Side-chain substitutions in a minibinder against SoxS

The target was the regulatory protein SoxS from Rhodobacterales.

Target sequence: MVKLRSLVLGIALATGFMTAPARAELHLVMFEQDGCHYCIKWDNEIGPIYSKTAEGRTAPLKKVNLRKDWKSEITLTKGRPAFTPTFVLIRDGVEQARLEGYPGEDFFWGLIAKMIEKEPEWQAQLAENDSQSGG

Starting minibinder sequence: DETLDEKLERQGLATRITIDGVNIAFAIDEKEKKMYIFALPPEDPEEYVEEEAEEEDFSEDKRKLIEDVLGEYFEKHEVIFYIVKDVKEANQ

The two are predicted to dock like this:
Amino acid sequence: MVKLRSLVLGIALATGFMTAPARAELHLVMFEQDGCHYCIKWDNEIGPIYSKTAEGRTAPLKKVNLRKDWKSEITLTKGRPAFTPTFVLIRDGVEQARLEGYPGEDFFWGLIAKMIEKEPEWQAQLAENDSQSGG
Amino acid sequence: DETLDEKLERQGLATRITIDGVNIAFAIDEKEKKMYIFALPPEDPEEYVEEEAEEEDFSEDKRKLIEDVLGEYFEKHEVIFYIVKDVKEANQ
């Protein structure tokens, strides 16, 4: 099926850091607008399941309407999105990575995983999952 | 009037990704089994030109990003590389 089992190599160091959940500090912000065809496609294909994935637990989704007053709490180092949907990975209010456009379900998961796996919250999520599942 | 990016976005094929300051853009035409990969300049130019290139013309960090996120699709697609340059820089 999928080749995700090689991910386990980095687990050994994270077991002691359960004092504060870091997930509230890492978010995937989806910039959207009314009438956006590919935003609707994302909502249909990804939206129902995103929160139930390791990616979604690591970087919970927030939606922002590009045509409304949004801002103040986030810093976009690459500037205001020119396209919708645009997905920006935000840690502590600061942009870490972005995906502009929705290239379909298969590409979305691969690209988002690459954005998230560089963050320490990803490794913490993997360690937490191992502890809870009993291995 | 319509740029290549706008045309491909209207068809749902254009995507840009930035990780650690490394950016690429790509578009997939599944009907023709083609994948277009663009090396973008650090800043968006006012006017630009797209020059067909080879994979070896991309920087090492861009090549690694491309392999990481797109490499599994190379077998099923004809891959065409472009370097996007600011018109001012291309005339030098």

All structures and binding outcomes described here were computational predictions, not measurements.

1. The first mutant, T18W/F26Y/Y73R, took the starting design as its parent sequence. Thr18 in binder strand 1 had formed a backbone hydrogen bond with target Arg98, Phe26 in strand 2 had packed against target Pro103, Phe107 and Leu111, and Tyr73 in helix 2 had also touched Phe107. The mutant was predicted to bind far less avidly than the parent sequence and was dropped. No reliable complex emerged, and no single substitution could be blamed.

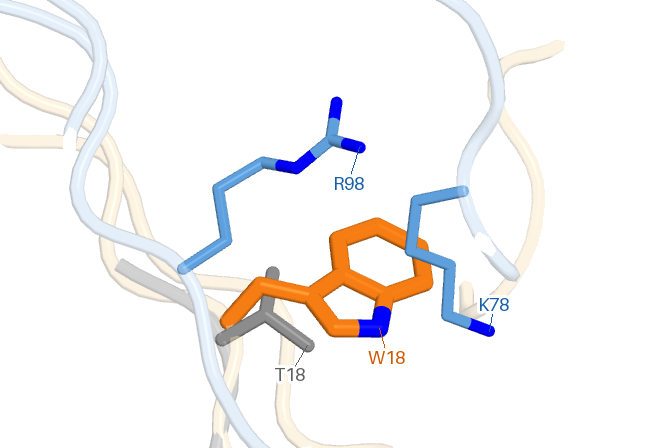
T18W is shown with the old side chain in gray, the new one in orange, and target Lys78 and Arg98 in blue. Dashes in these pictures mark polar contacts in a single prediction; the text goes by what most predictions agree on, which may be fewer bonds.

2. G12W replaced a binder loop glycine that had hydrogen-bonded through its backbone to target Tyr38. The predicted effect on binding was about neutral, and the parent sequence stayed. The binder shifted, Trp12 found no stable partner, and binder Asp68 left target Lys114. A new salt bridge between binder Arg16 and target Glu100 may have offset these losses.

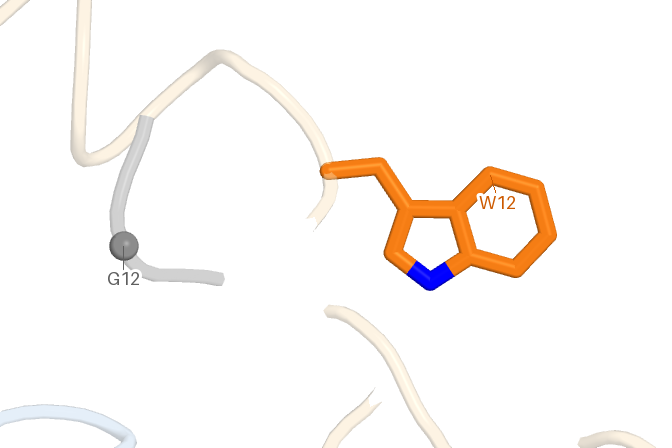
G12W is shown with the old binder laid onto the new pose and no target residue near enough to draw.

3. I17A shortened a strand 1 side chain that had rested against Leu111 and Met115 on a target helix. Here the substitution lowered predicted binding, so Ile17 was retained. Ala17 only grazed target Arg98, Leu99 and Leu111. A methyl group was probably too small to cover this hydrophobic patch, and a new hydrogen bond from binder Tyr73 to target Asp106 did not compensate.

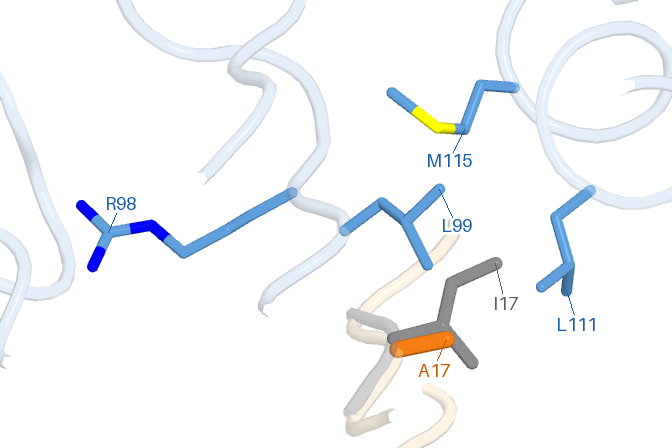
I17A is shown with target Arg98, Leu99, Leu111 and Met115.

4. D20S/E30H/V69F altered two loop residues and one in helix 2. Binder Asp20 had formed a salt bridge with target Lys118, Glu30 had brushed target Phe107, and Val69 had packed against target Leu111 and Lys114. The mutant was expected to bind much less avidly than the parent sequence and was discarded. It could not be placed with confidence. Lost charge pairing or crowding by Phe69 might have contributed, but the effects were inseparable.

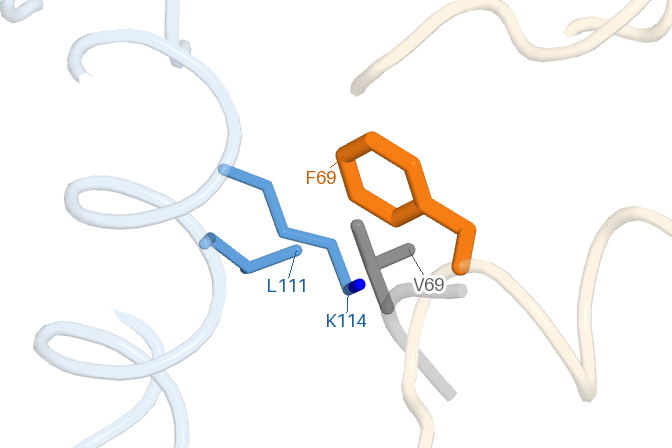
V69F is shown with target Leu111 and Lys114.

5. T18E put an acid in strand 1, where threonine had paired with the backbone of target Arg98. Its computed effect on binding was roughly neutral, and it was not kept. Glu18 preserved the backbone bond and added a salt bridge to target Lys78, while binder Phe26 lost contact with target Phe107 and binder Asp68 with target Lys114. The gain and losses may have cancelled.

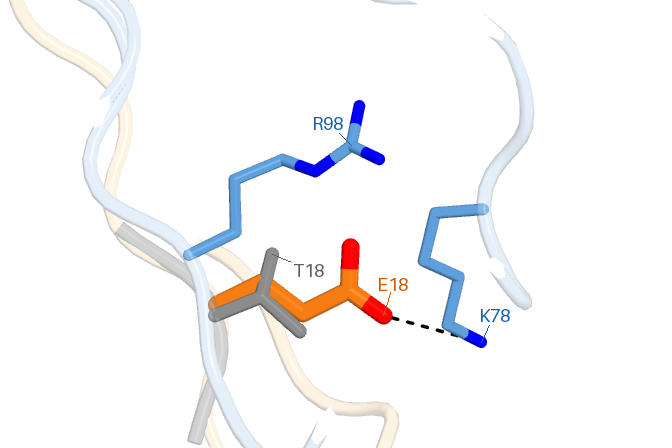
T18E is shown with target Lys78 and Arg98.

6. L70Y exchanged a helix 2 leucine that had leaned on target Phe107. Here modelled binding fell, and the parent sequence stood. Tyr70 still touched Phe107, so the contacts did not explain the decline. Possibly the larger, more polar side chain fitted the space less comfortably.

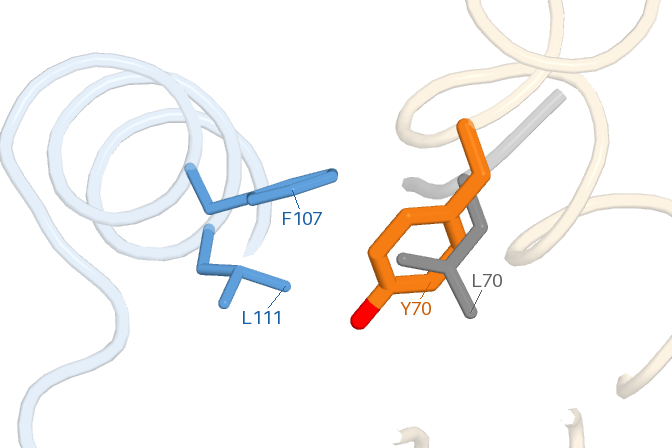
L70Y is shown with target Phe107 and Leu111.

7. F26I replaced the strand 2 ring that had contacted target Pro103, Phe107 and Leu111. The mutant was predicted to bind far more weakly than the parent sequence and was set aside. No dependable binding pose was found. Isoleucine is also hydrophobic, which suggested that the site depended on the reach and flat shape of phenylalanine.

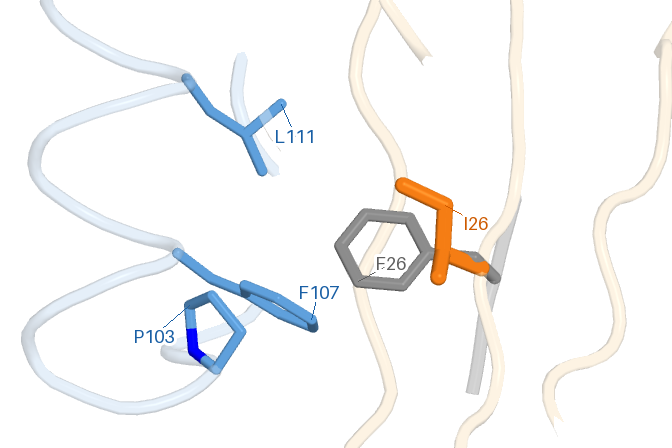
F26I is shown with target Pro103, Phe107 and Leu111.

8. D20S, now alone, changed the loop aspartate that had paired with target Lys118. Its predicted effect on binding was severely detrimental, and Asp20 stayed. The mutant had no convincing placement on the target, so this substitution could by itself have accounted for the outcome of mutant 4. In this background, the loop may have relied on aspartate for its charge or its conformation.

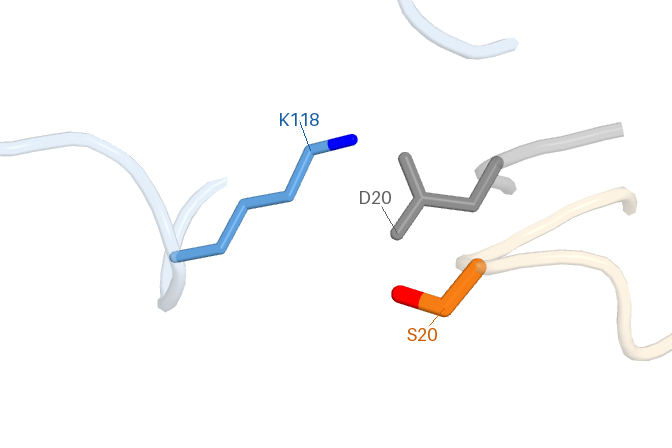
D20S is shown with target Lys118.

9. R16V changed a strand 1 arginine that had packed against target Phe83 and Glu100 and paired with the latter's backbone. Here the substitution raised predicted binding, and the mutant became the parent sequence. In a shifted pose, Val16 kept both Glu100 contacts but not the one with Phe83, and binder Tyr73 gained a hydrogen bond to the backbone of target Asp106. Valine's preference for strands, or the repositioning itself, may have helped.

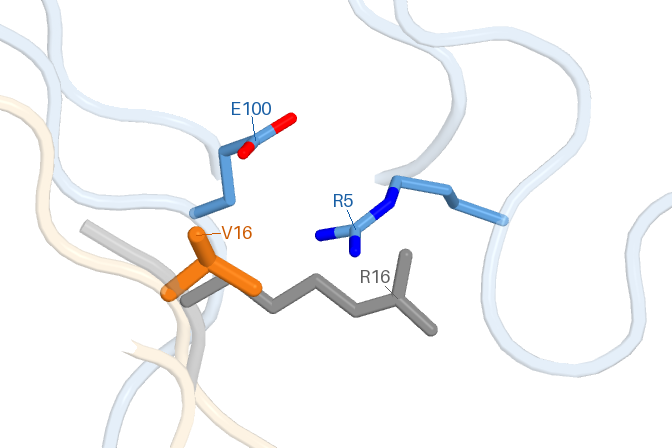
R16V is shown with target Arg5 and Glu100, the old binder laid onto the new pose.

10. D20P placed proline in the loop, where Asp20 by now only skimmed target Gln96 and Lys118. The mutant was expected to bind far less avidly than the parent sequence and was not carried forward. No trustworthy complex was obtained. Such light contacts hardly explained the loss, but proline restricts the backbone and may have imposed a loop shape unsuited to this parent's pose.

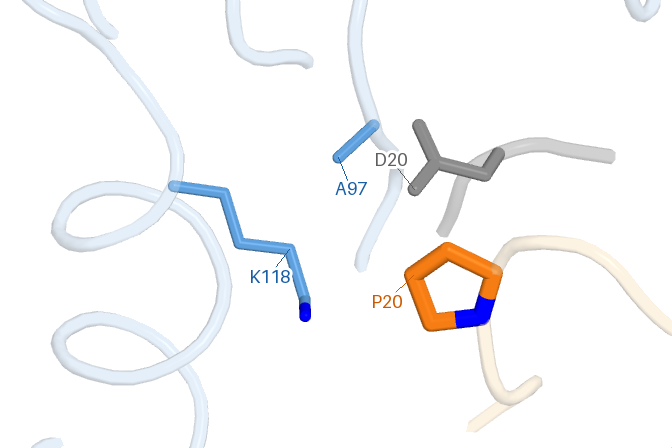
D20P is shown with target Ala97 and Lys118, the mutant laid onto the earlier design's pose.

11. E9M replaced a helix 1 glutamate that had no lasting target contact in the parent sequence. The effect on modelled binding was essentially neutral, and Glu9 remained. Met9 reached target Phe83, a reasonable partner for a flexible nonpolar side chain, but this contact apparently added little alone.

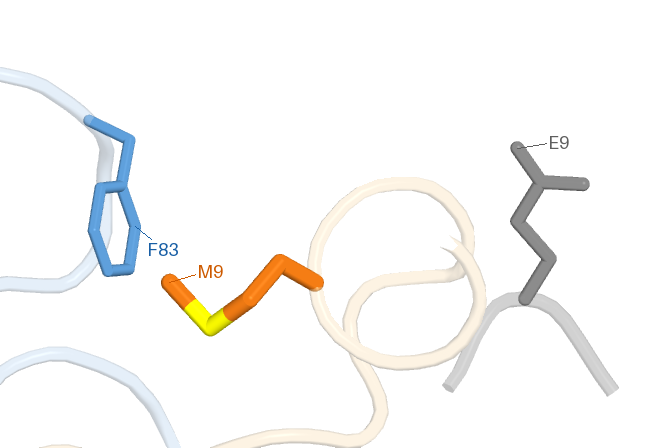
E9M is shown with target Phe83, the old binder laid onto the new pose.

12. E47M removed a charge from a binder loop position without a steady partner on the target. Here predicted binding held about level, and the parent sequence was unchanged. Met47 did not engage the target either, which probably explained the indifference.

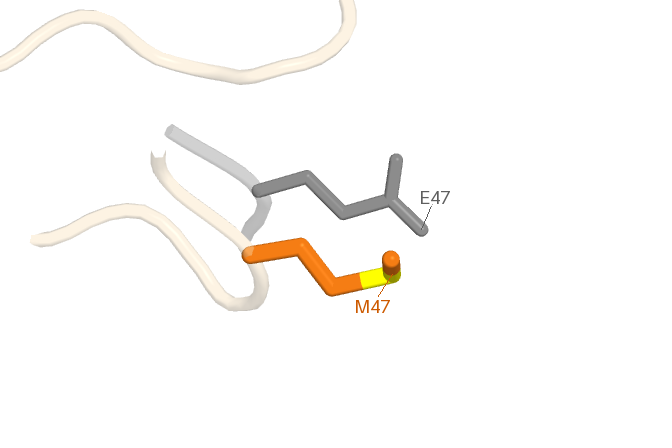
E47M is shown with no target residue close enough to draw.

13. P42L exchanged a loop proline that had likewise made no consistent target contact. The mutant was predicted to bind much as the parent sequence did and was not adopted. Leu42 gained no stable contact, and the loop seemed not to need proline's rigidity.

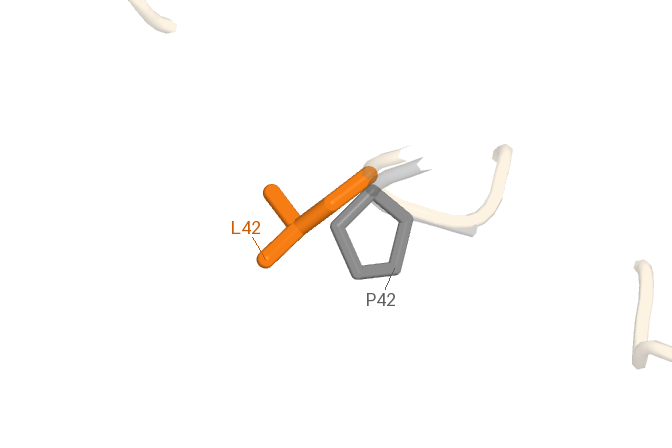
P42L is shown with no target residue within drawing range.

14. D20F/F26I/E46Q combined two loop substitutions with one in strand 2. Binder Asp20 had lightly touched target Gln96 and Lys118, Phe26 had sat against target Pro103, Phe107 and Leu111, and binder Glu46 had lacked a regular partner. The computed effect on binding was strongly detrimental, and the parent sequence was kept. The binder's position became uncertain. F26I was a plausible cause, given mutant 7, although the other substitutions could have contributed.

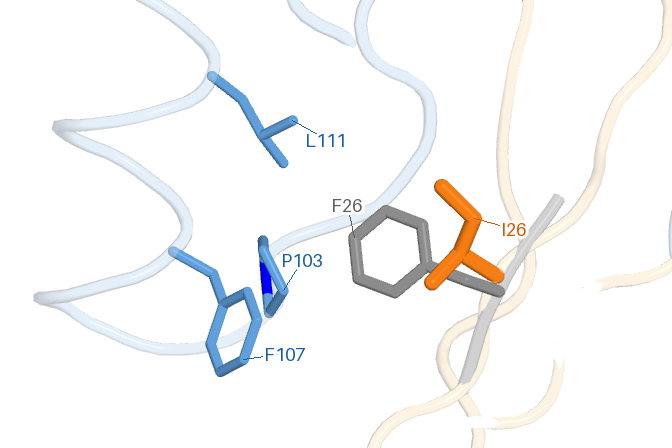
F26I is shown with target Pro103, Phe107 and Leu111, the mutant laid onto the earlier design's pose.

15. E9M/V16R/I28V revisited methionine in helix 1, restored arginine in strand 1 and trimmed a strand 2 side chain. Binder Glu9 had made no steady contact, Val16 had packed and backbone-paired with target Glu100, and Ile28 had touched target Phe107. Here predicted binding rose, and the mutant became the parent sequence. The pose shifted, with Met9 lying against target Phe83 and Glu100 while Arg16 and Val28 kept their predecessors' contacts. Binder Leu65 reached target Lys114, and binder Tyr73 lost its bond to target Asp106. Since E9M alone had been neutral and valine had outperformed arginine at position 16, the gain may have come from I28V or from the combination.

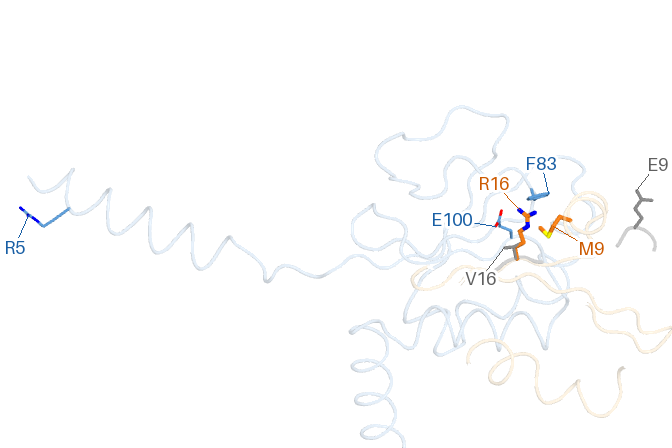
V16R and E9M are shown with target Arg5, Phe83 and Glu100.

16. A14D introduced a charge at a loop alanine that had just grazed target Glu100 and Gly101. The mutant was expected to bind far less avidly than the parent sequence and was rejected. Asp14 stayed in marginal contact with Glu100, while binder Met9 lost its packing there and binder Leu65 left target Lys114. Repulsion between the neighboring carboxylates was a likely cause.

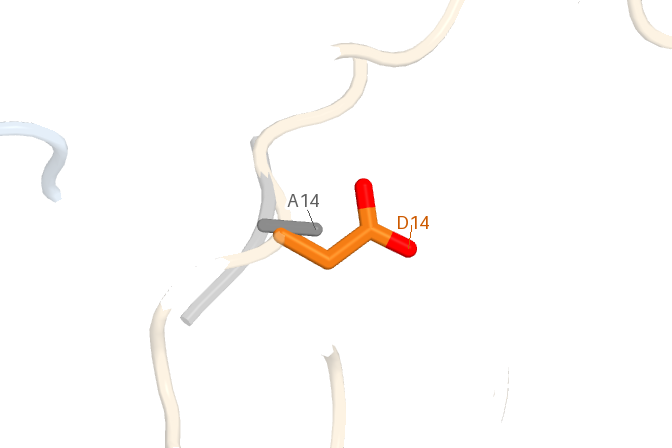
A14D is shown with no target residue near enough to draw.

17. D20P was tried again, this time in a parent sequence whose Asp20 packed against target Lys118 and formed a salt bridge with it. The predicted effect on binding was favorable, and the substitution was carried forward. Pro20 merely brushed target Gln96, but binder Ile19 traded target Lys114 for Ala97, and binder Val69 gained target Gly110. The benefit was probably indirect, with a stiffer loop adjusting nearby packing. The contrast with mutant 10 showed that the outcome depended on the background at binder positions 9, 16 and 28.

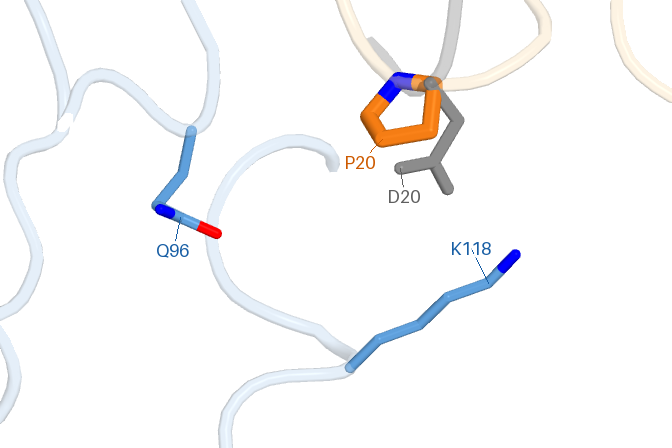
D20P is shown with target Gln96 and Lys118.

18. R16H/V28E/K64E changed charges in strand 1, strand 2 and helix 2. Binder Arg16 had held target Glu100 through packing, a backbone hydrogen bond and a salt bridge, Val28 had contacted target Phe107, and Lys64 had sat near the like charge of target Lys114. Here modelled binding dropped sharply, and the parent sequence stayed. No credible pose remained. Placing an acid against Phe107 or losing the salt bridge may have outweighed any relief of repulsion, though none of the substitutions was tested alone.

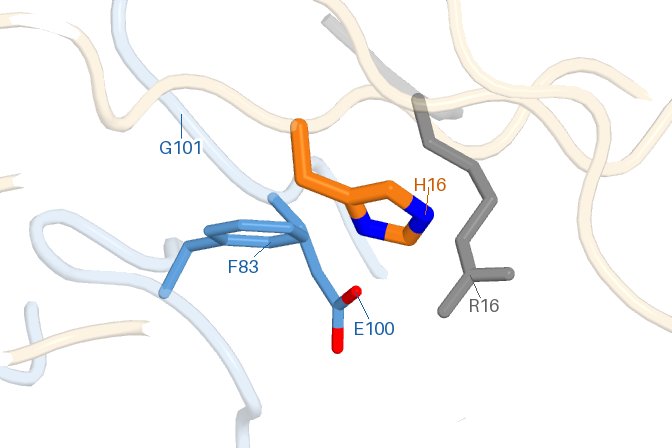
R16H is shown with target Phe83, Glu100 and Gly101.

19. F26W enlarged the strand 2 ring that had spanned target Pro103, Phe107 and Leu111. The mutant was predicted to bind less avidly than the parent sequence, so Phe26 was retained. Trp26 kept only the Leu111 contact, and binder Val28 lost its hold on Phe107. The bulkier indole probably could not settle into the same space.

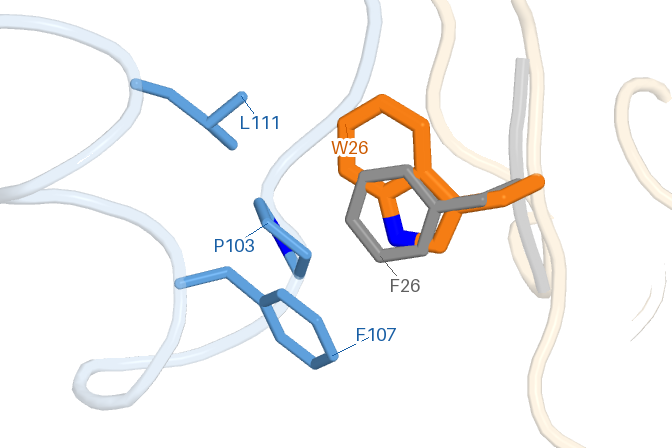
F26W is shown with target Pro103, Phe107 and Leu111.

The best design overall was mutant 17, which differed from the start by E9M/D20P/I28V. It had a confidently modelled interface and was predicted to bind far better than the starting design.

Final sequence: DETLDEKLMRQGLATRITIPGVNIAFAVDEKEKKMYIFALPPEDPEEYVEEEAEEEDFSEDKRKLIEDVLGEYFEKHEVIFYIVKDVKEANQ

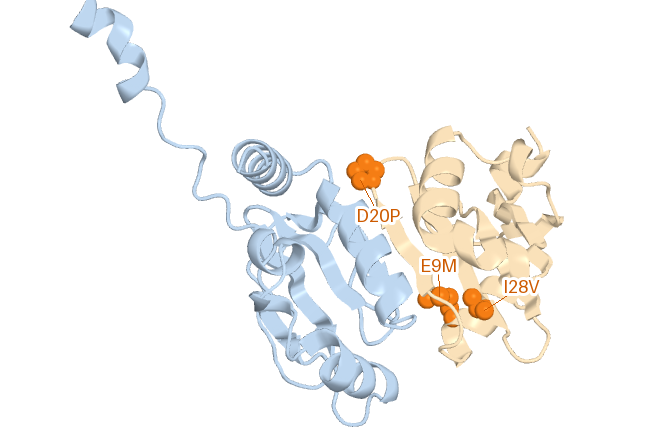
The whole final complex is shown with the target in pale blue, the binder in pale orange, and the side chains changed by E9M/D20P/I28V as orange spheres.

The predictions favored a binder whose first strand paired, through the backbone at positions 16 and 18, with target Glu100 and Arg98. These positions allowed some choice: arginine or valine at 16, threonine or glutamate at 18. Hydrophobic packing was more demanding. Position 17 favored isoleucine over alanine against target Leu111 and Met115, and position 26 favored phenylalanine over both isoleucine and tryptophan. Binder Val28, Leu70 and Tyr73 completed the cover of target Phe107, while nonpolar Met9, Ile19 and Val69 extended the interface.

The predictions argued against shrinking binder Ile17, reshaping Phe26, putting tyrosine at position 70, or placing an acid at position 14 beside target Glu100. Substitutions at loop positions 42 and 47 made little difference. Position 20 depended on context: serine was strongly disfavored in the starting design, and proline was favored only with Met9, Arg16 and Val28 in place.